# Nanobody recognition of PHD finger protein 21A

The target is PHD finger protein 21A.

Target sequence: MELQTLQEALKVEIQVHQKLVAQMKQDPQNADLKKQLHELQAKITALSEKQVGKLGIFLTHVLKICLLQATKTTAKSFLV

Starting nanobody (both chains are numbered sequentially): QVQLVETGGGLVQAGGSLRLSCAASGRSISDDFIAWFRQAPGTEREFVALIGWGGTDSYADSVKGRFVISRDNDKNMAYLQMNSLKSEDTAIYYCGAFKFDYDRMLPPDEMIQYWGQGTQVTVSS

Modelled complex:
């Protein structure tokens, strides 16, 4: 898979993550949604790690922070 | 008019410590990612540490366990505490600030919106 194709796949999975976060805000105690978010976070991380060089390394650090910060307060985020 | 200014560099013996500061002016950086990079002569600029607006941090493998990034949003400041310094840590250290945009997953040099002028850290044996 070419670098550009990996970035497009990553962008798609991030958009899915954004939609699941919106659903979780409407149903914050839904265990199935929490599981789906956790699995999606792992998929996003794995895709980011497949990118090599300076972009892949730095982007992986940035995305891990984004995903973790989304889970730091219940008022702003329901992600794990 | 947005400026980042690094301070706290200097000459230090191996095993010693330094604390770098990054002062921002011109706008608040409280919603930004803040990163530290470094560049030794004849090398490319290298990622060191990153902190998000929520306080979650991440580190390059070469500095894990020795460096700690932090921020004080009330003072519009970020910091890099450097411990157990080694000669290979000798470099010019830069802070940078950016907002992350999923539509613009760019290389680090293009992702960082604002850079400081750098502060020299020299570790002698």
């Amino acid at each position: 898979m070419e670098l550009q194709t990996l970035q497009e796949a990553l962008k798609v999975e991030i958009q899915v993550h954004q939609k699941l976060v919106a659903q979780m805000k409407q149903d914050p105690q839904n265990a199935d949604l929490k599981k789906q978010l956790h699995e999606l976070q792992a998929k996003i991380t794995a895709l980011s790690e497949k990118q090599v060089g300076k972009l892949g390394i730095f982007l992986t650090h940035v995305l891990k922070i984004c995903l973790l910060q989304a889970t730091k307060t219940t008022a702003k985020s329901f992600l794990v | 008019q947005v400026q980042l200014v690094e301070t706290g560099g200097g000459l230090v013996q191996a095993g010693g410590s330094l604390r770098l500061s990054c002062a921002a002016s011109g706008r608040s950086i409280s919603d930004d990612f803040i990163a530290w990079f470094r560049q030794a002569p004849g090398t490319e600029r290298e990622f060191v540490a990153l902190i998000g607006w929520g306080g979650t941090d991440s580190y390059a493998d070469s500095v894990k366990g020795r460096f700690v990034i932090s921020r004080d949003n009330d003072k519009n400041m970020a910091y890099l505490q450097m411990n157990s310094l080694k000669s290979e840590d000798t470099a010019i250290y830069y802070c940078g600030a950016f907002k992350f945009d999923y539509d613009r997953m760019l290389p680090p040099d293009e992702m960082i919106q604002y850079w400081g002028q750098g502060t020299q850290v020299t570790v002698s044996s």

All structures and binding effects described here are predicted by computation, not measured.

## Round 1: Position 58

Changing the binder's CDR2 serine 58 to aspartate gives a design that scores above the starting one. Like serine, aspartate hydrogen-bonds to the target's His61 and lies against His61 and Ile65, but it adds a salt bridge to Lys64. Gaining a charge pair while keeping the old contacts probably explains the benefit. Asp58 is carried forward.

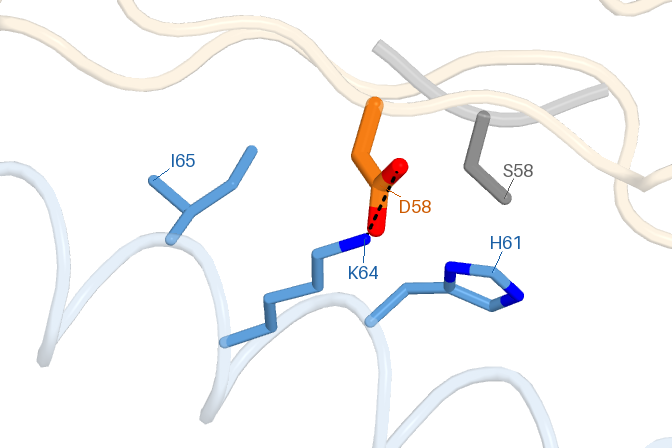
Serine 58 to aspartate beside target His61, Lys64 and Ile65, with the old side chain gray, the new one orange and the target's residues blue. Throughout, dashed lines are the polar contacts of just the one model drawn; some don't hold up in repeat predictions, and the text doesn't count them.

## Round 2: Position 109

With aspartate 109 to glutamate in CDR3, the binder underperforms the best design so far in silico. The longer side chain trades packing on target Val52 for a salt bridge to Lys54, while binder Tyr102 loses its hydrogen bond to target His17. The new charge pair apparently does not repay these losses, and Asp109 stays.

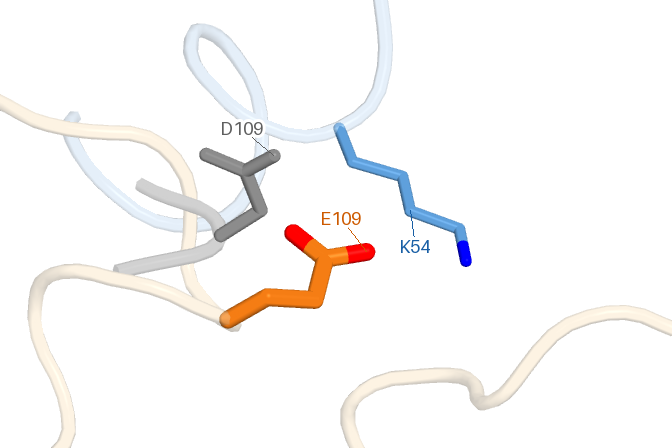
Aspartate 109 to glutamate near target Lys54, with the old binder overlaid on the new pose.

## Round 3: Position 52

Substituting glycine 52 to valine in CDR2 scores below the best design so far. Valine packs against target Ile65 and Gln69, which glycine only grazes, but the backbone of binder Gly54 loses its hydrogen bond to Gln69. The branched side chain may distort the loop, and glycine is retained.

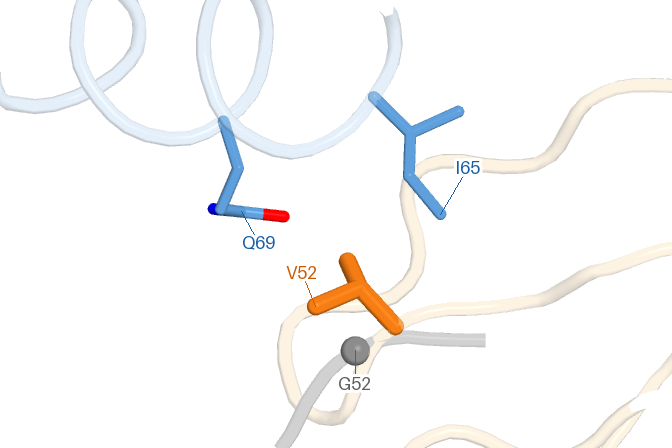
Glycine 52 to valine beside target Ile65 and Gln69.

## Round 4: Positions 33 and 59

Together, phenylalanine 33 to arginine in CDR1 and tyrosine 59 to isoleucine in CDR2 score far below the best design so far. No reliable binding pose emerges. Phe33 ordinarily covers target Val62 and Ile65, whereas Tyr59 only brushes His61. Placing a charge on that nonpolar patch is a plausible cause, though the substitutions are not tested separately. Both are dropped.

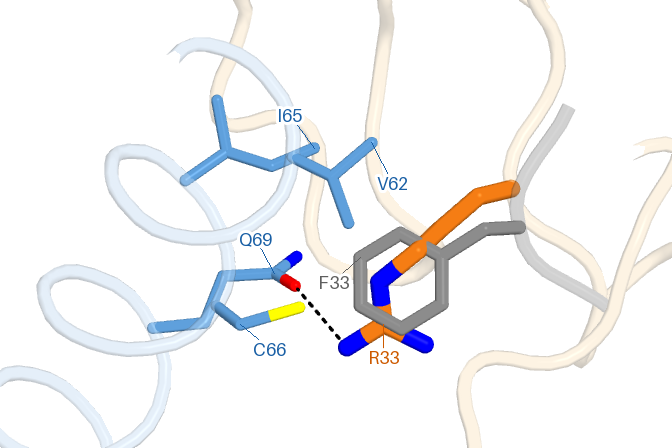
Phenylalanine 33 to arginine, with target Val62, Ile65, Cys66 and Gln69.

## Round 5: Positions 58 and 111

The binder carrying aspartate 58 to glutamine and methionine 111 to isoleucine underperforms by a wide margin in silico. Its placement on the target is too uncertain to assign contacts. Glutamine lacks the charge that pairs with target Lys64, and branched isoleucine may fit poorly where the flexible CDR3 methionine meets target Phe58, Leu59 and Val62. Either could contribute, and neither is kept.

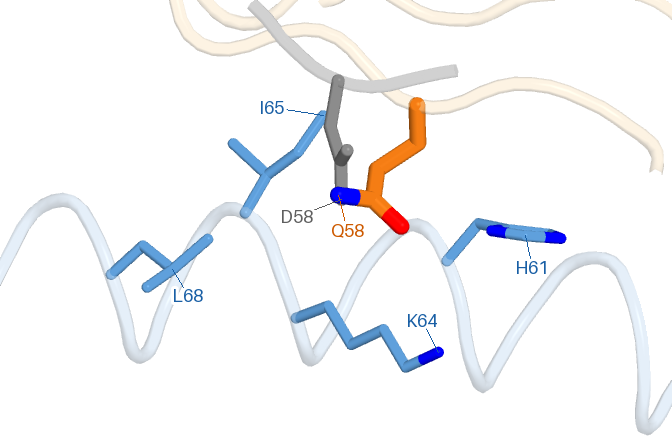
Aspartate 58 to glutamine, with target His61, Lys64, Ile65 and Leu68.

## Round 6: Positions 55 and 56

Glycine 55 to tyrosine and threonine 56 to lysine, both in CDR2, leave the design scoring far below the best so far. Tyrosine, like glycine, makes little contact with target Gln69. Lysine preserves threonine's packing on target Ile65, Leu68 and Gln69 but brings a positive charge close to Lys72. Repulsion, reduced loop flexibility or both may be responsible, and the pair is discarded.

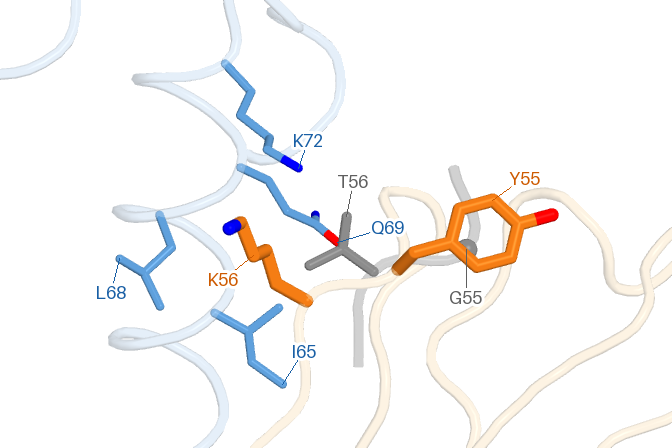
Threonine 56 to lysine and glycine 55 to tyrosine, with target Ile65, Leu68, Gln69 and Lys72.

## Round 7: Position 103

In CDR3, aspartate 103 to asparagine underperforms in silico. Aspartate skims target Gln15 and Gln18, and asparagine skims Lys11 and Val80, so direct contacts explain little. Binder Met105 and Pro108 lose their packing on target Ile14 and Val52, respectively, suggesting that the loop settles differently. Asp103 remains.

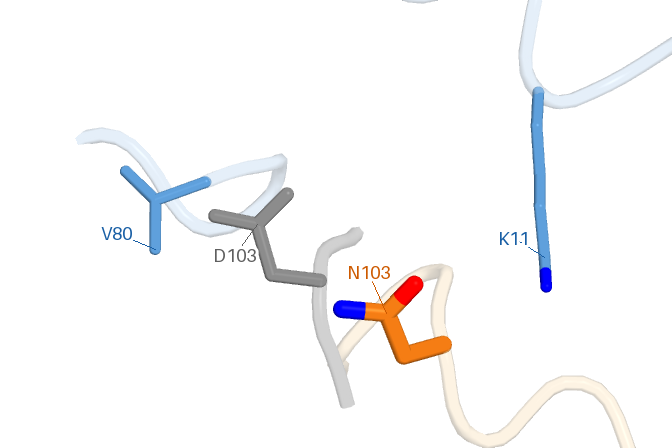
Asparagine replacing aspartate 103 near target Lys11 and Val80, with the old binder overlaid.

## Round 8: Positions 54 and 102

Combining glycine 54 to alanine with tyrosine 102 to glutamate scores below the best design so far. Alanine keeps the backbone hydrogen bond to target Gln69 and adds packing there. Tyr102 spans target Ile14, His17, Gln18 and Leu63 and hydrogen-bonds to His17, while glutamate retains only Ile14. A charge beside this nonpolar residue may be costly, but its effect is not isolated. Neither substitution is adopted.

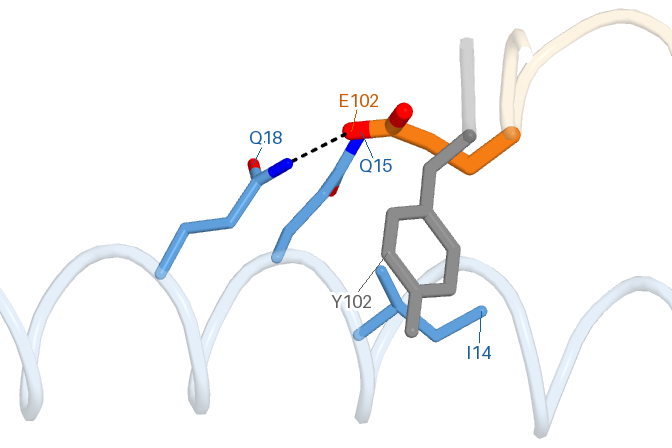
Tyrosine 102 to glutamate near target Ile14, Gln15 and Gln18, with the old binder overlaid.

## Round 9: Position 102

On its own, tyrosine 102 to threonine scores about level with the best design so far. The pose shifts: threonine rests on target Lys11 and Ile14, and framework Glu44 of the binder forms a salt bridge with target Lys54. These contacts may offset those of the lost ring, so its absence alone need not explain round 8. Tyr102 stays.

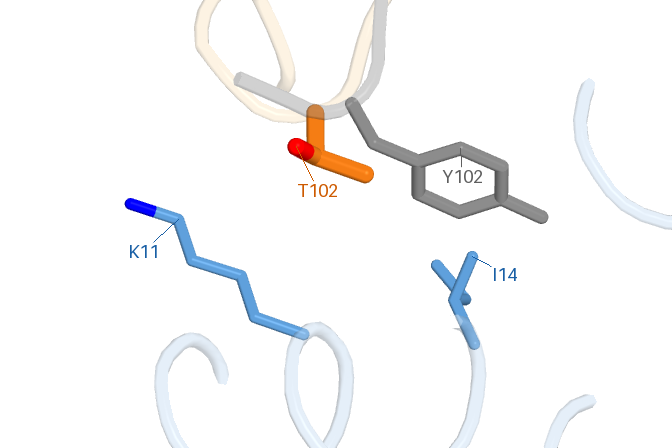
Tyrosine 102 to threonine beside target Lys11 and Ile14, with the old binder overlaid.

## Round 10: Position 107

The CDR3 substitution proline 107 to serine underperforms in silico. Proline only grazes target Gln51, and serine finds no lasting contact. Neighboring binder residues Pro108 and Asp109 lose their packing on target Leu59 and Val52, respectively. Proline's rigid ring probably helps shape this stretch, and it is retained.

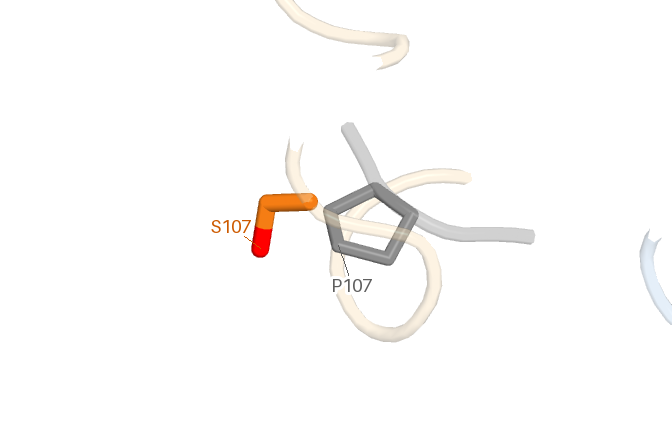
Proline 107 to serine, with the old binder overlaid and no target residue close enough to draw.

## Round 11: Positions 57 and 108

Aspartate 57 to threonine in CDR2, paired with proline 108 to glycine in CDR3, scores far above the best design so far. Either residue at 57 makes only glancing contact with target Ile65. Glycine gives up proline's packing on target Val52 and Leu59, lying lightly against Val52, Leu55 and Phe58. Elsewhere, binder Leu50 gains contact with target Phe58, binder Tyr102 with target Cys66, and the binder's Gly55 backbone hydrogen-bonds to target Gln69.

A smaller, more flexible residue at 108 may let the binder seat better, although the gain can only be credited to the pair. Both are carried forward.

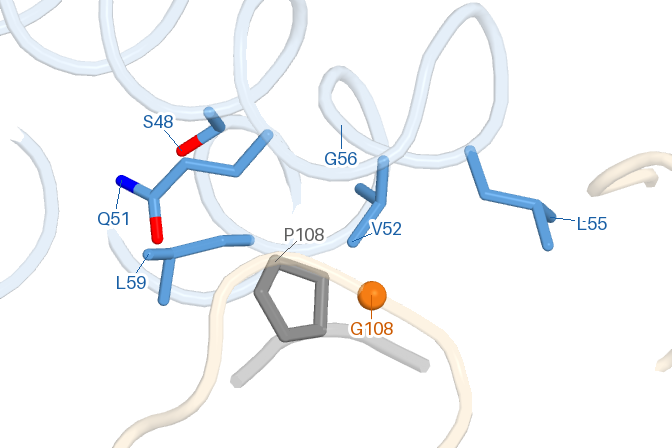
Proline 108 to glycine, with target Ser48, Gln51, Val52, Leu55, Gly56 and Leu59.

## Round 12: Position 53

With tryptophan 53 to aspartate in CDR2, the binder outperforms the best design so far in silico. The large ring hardly engages target Gln69, whereas aspartate hydrogen-bonds to it. A small acceptor seems better suited to the glutamine amide, and Asp53 joins the design.

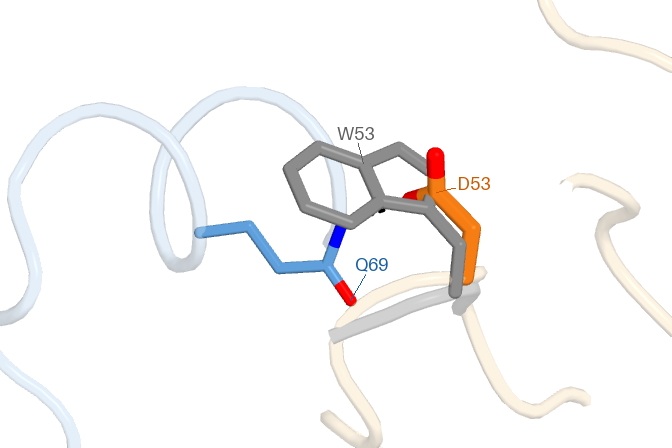
Tryptophan 53 to aspartate beside target Gln69.

## Round 13: Position 57

Threonine 57 to glutamate makes no clear difference in silico. Both side chains merely brush target Ile65. Tolerance of an acid here hints that removing Asp57's charge was not the main benefit in round 11. Thr57 stays.

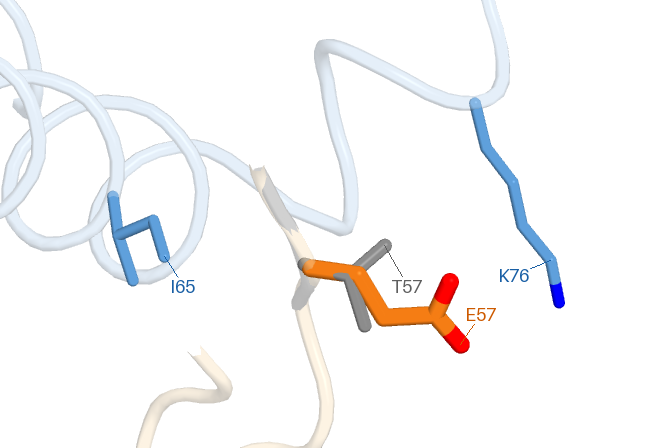
Threonine 57 to glutamate, with target Ile65 and Lys76.

## Round 14: Position 108

Changing glycine 108 to methionine scores far below the best design so far. Methionine packs against target Val52, Leu55, Gly56, Phe58 and Leu59, much more extensively than glycine. However, binder Pro107 loses the contacts it now makes with target Leu10, Ser48 and Gln51. Bulk at 108 appears to displace the loop, consistent with the earlier gain when proline was removed. Gly108 is kept.

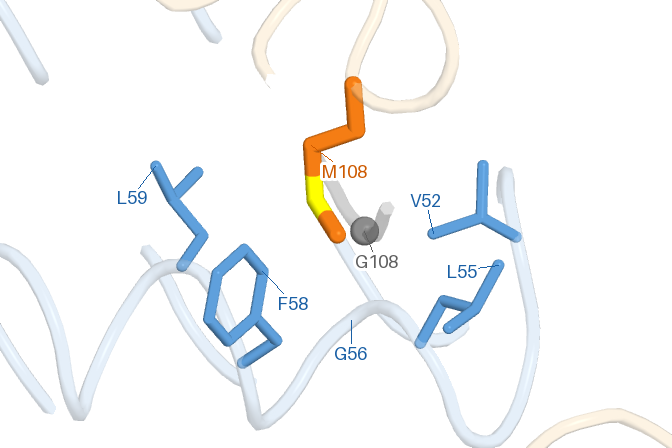
Glycine 108 to methionine against target Val52, Leu55, Gly56, Phe58 and Leu59, with the old binder overlaid.

## Round 15: Position 105

The design with methionine 105 to tryptophan in CDR3 underperforms in silico. Tryptophan keeps methionine's contacts with target Ile14 and Leu59 and extends to Leu10 and Lys11. Again binder Pro107 comes away from target Leu10, Ser48 and Gln51, suggesting that the larger residue gains contact at its neighbor's expense. Met105 remains.

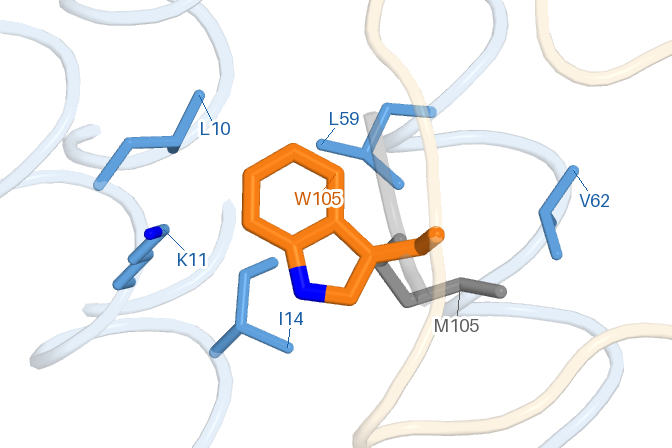
Methionine 105 to tryptophan, with target Leu10, Lys11, Ile14, Leu59 and Val62.

## Round 16: Position 106

Leucine 106 to methionine in CDR3 scores on a par with the best design so far. Both nonpolar side chains have only marginal contact with target Leu59, so the exchange probably alters little at the interface. Leucine is retained.

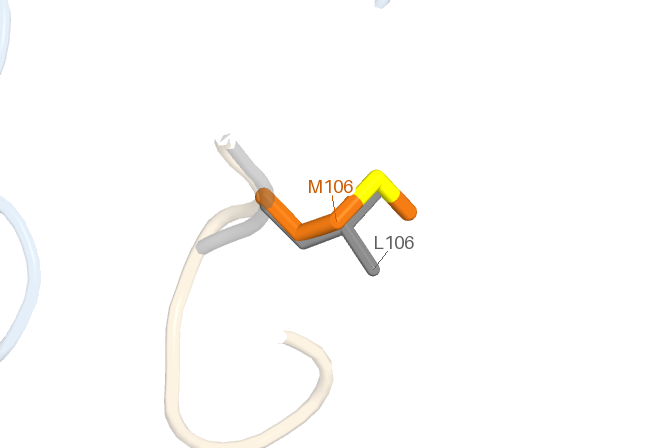
Leucine 106 to methionine, with no target residue close enough to draw.

## Round 17: Position 54

After glycine 54 to serine, performance in silico is essentially unchanged. Serine preserves the backbone hydrogen bond to target Gln69 and adds packing on it, while binder Thr56 gains a hydrogen bond to target Lys72. The position seems to tolerate a small side chain without benefiting from it, and Gly54 stays.

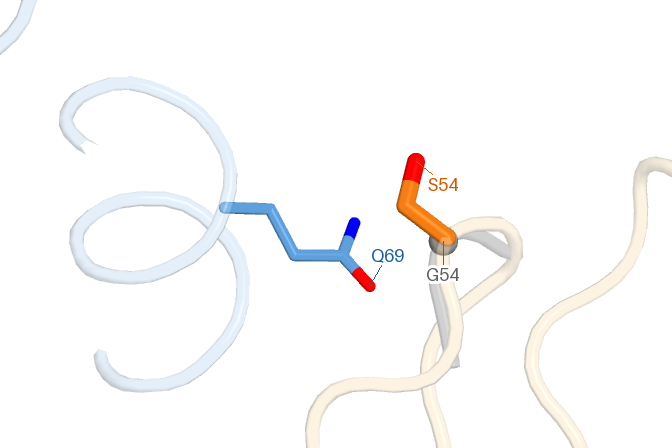
Glycine 54 to serine beside target Gln69.

## What the target wants from a binder

The best design overall is that of round 12, carrying Asp53, Thr57, Asp58 and Gly108. It scores far above the starting nanobody, with a confidently predicted interface.

Final sequence: QVQLVETGGGLVQAGGSLRLSCAASGRSISDDFIAWFRQAPGTEREFVALIGDGGTTDYADSVKGRFVISRDNDKNMAYLQMNSLKSEDTAIYYCGAFKFDYDRMLPGDEMIQYWGQGTQVTVSS

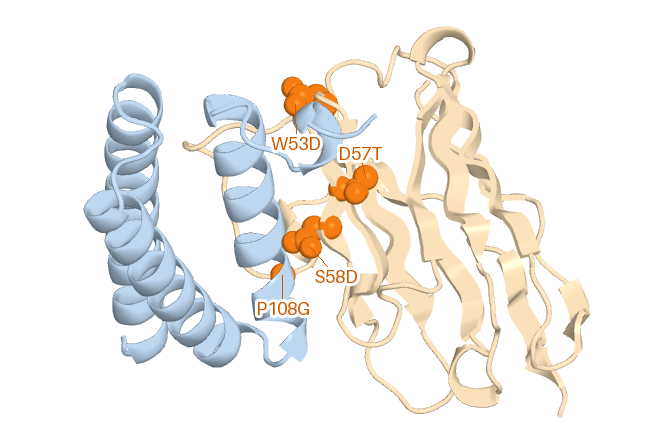
The final complex, with the target pale blue, the binder pale orange and side chains that differ from the start as orange spheres.

The predictions favor nonpolar coverage of the target's helical face around Phe58, Leu59, Val62 and Ile65. The binder supplies this through aromatic Phe33, Phe37, Phe47, Phe98 and Phe100 and aliphatic Leu50 and Met111. Binder Met105 and Tyr102 extend the interface to target Ile14, although threonine is tolerated at 102.

At the polar edge, the models favor short acidic side chains: binder Asp53 for target Gln69, and binder Asp58 for target His61. The Lys64 salt bridge seen in round 1 does not persist in the final model. The backbones of binder residues 54 to 56 also hydrogen-bond to Gln69.

Room for the loops appears to matter as much as added contact. The predictions favor glycine at binder positions 52 and 108, aspartate at 103 and 109, and proline at 107, which rests on target Leu10, Ser48, Gln51 and Val52. They disfavor added bulk at 52, 105 and 108. Paired substitutions suggest, less firmly, avoiding charge on the nonpolar patch and a positive residue next to target Lys72.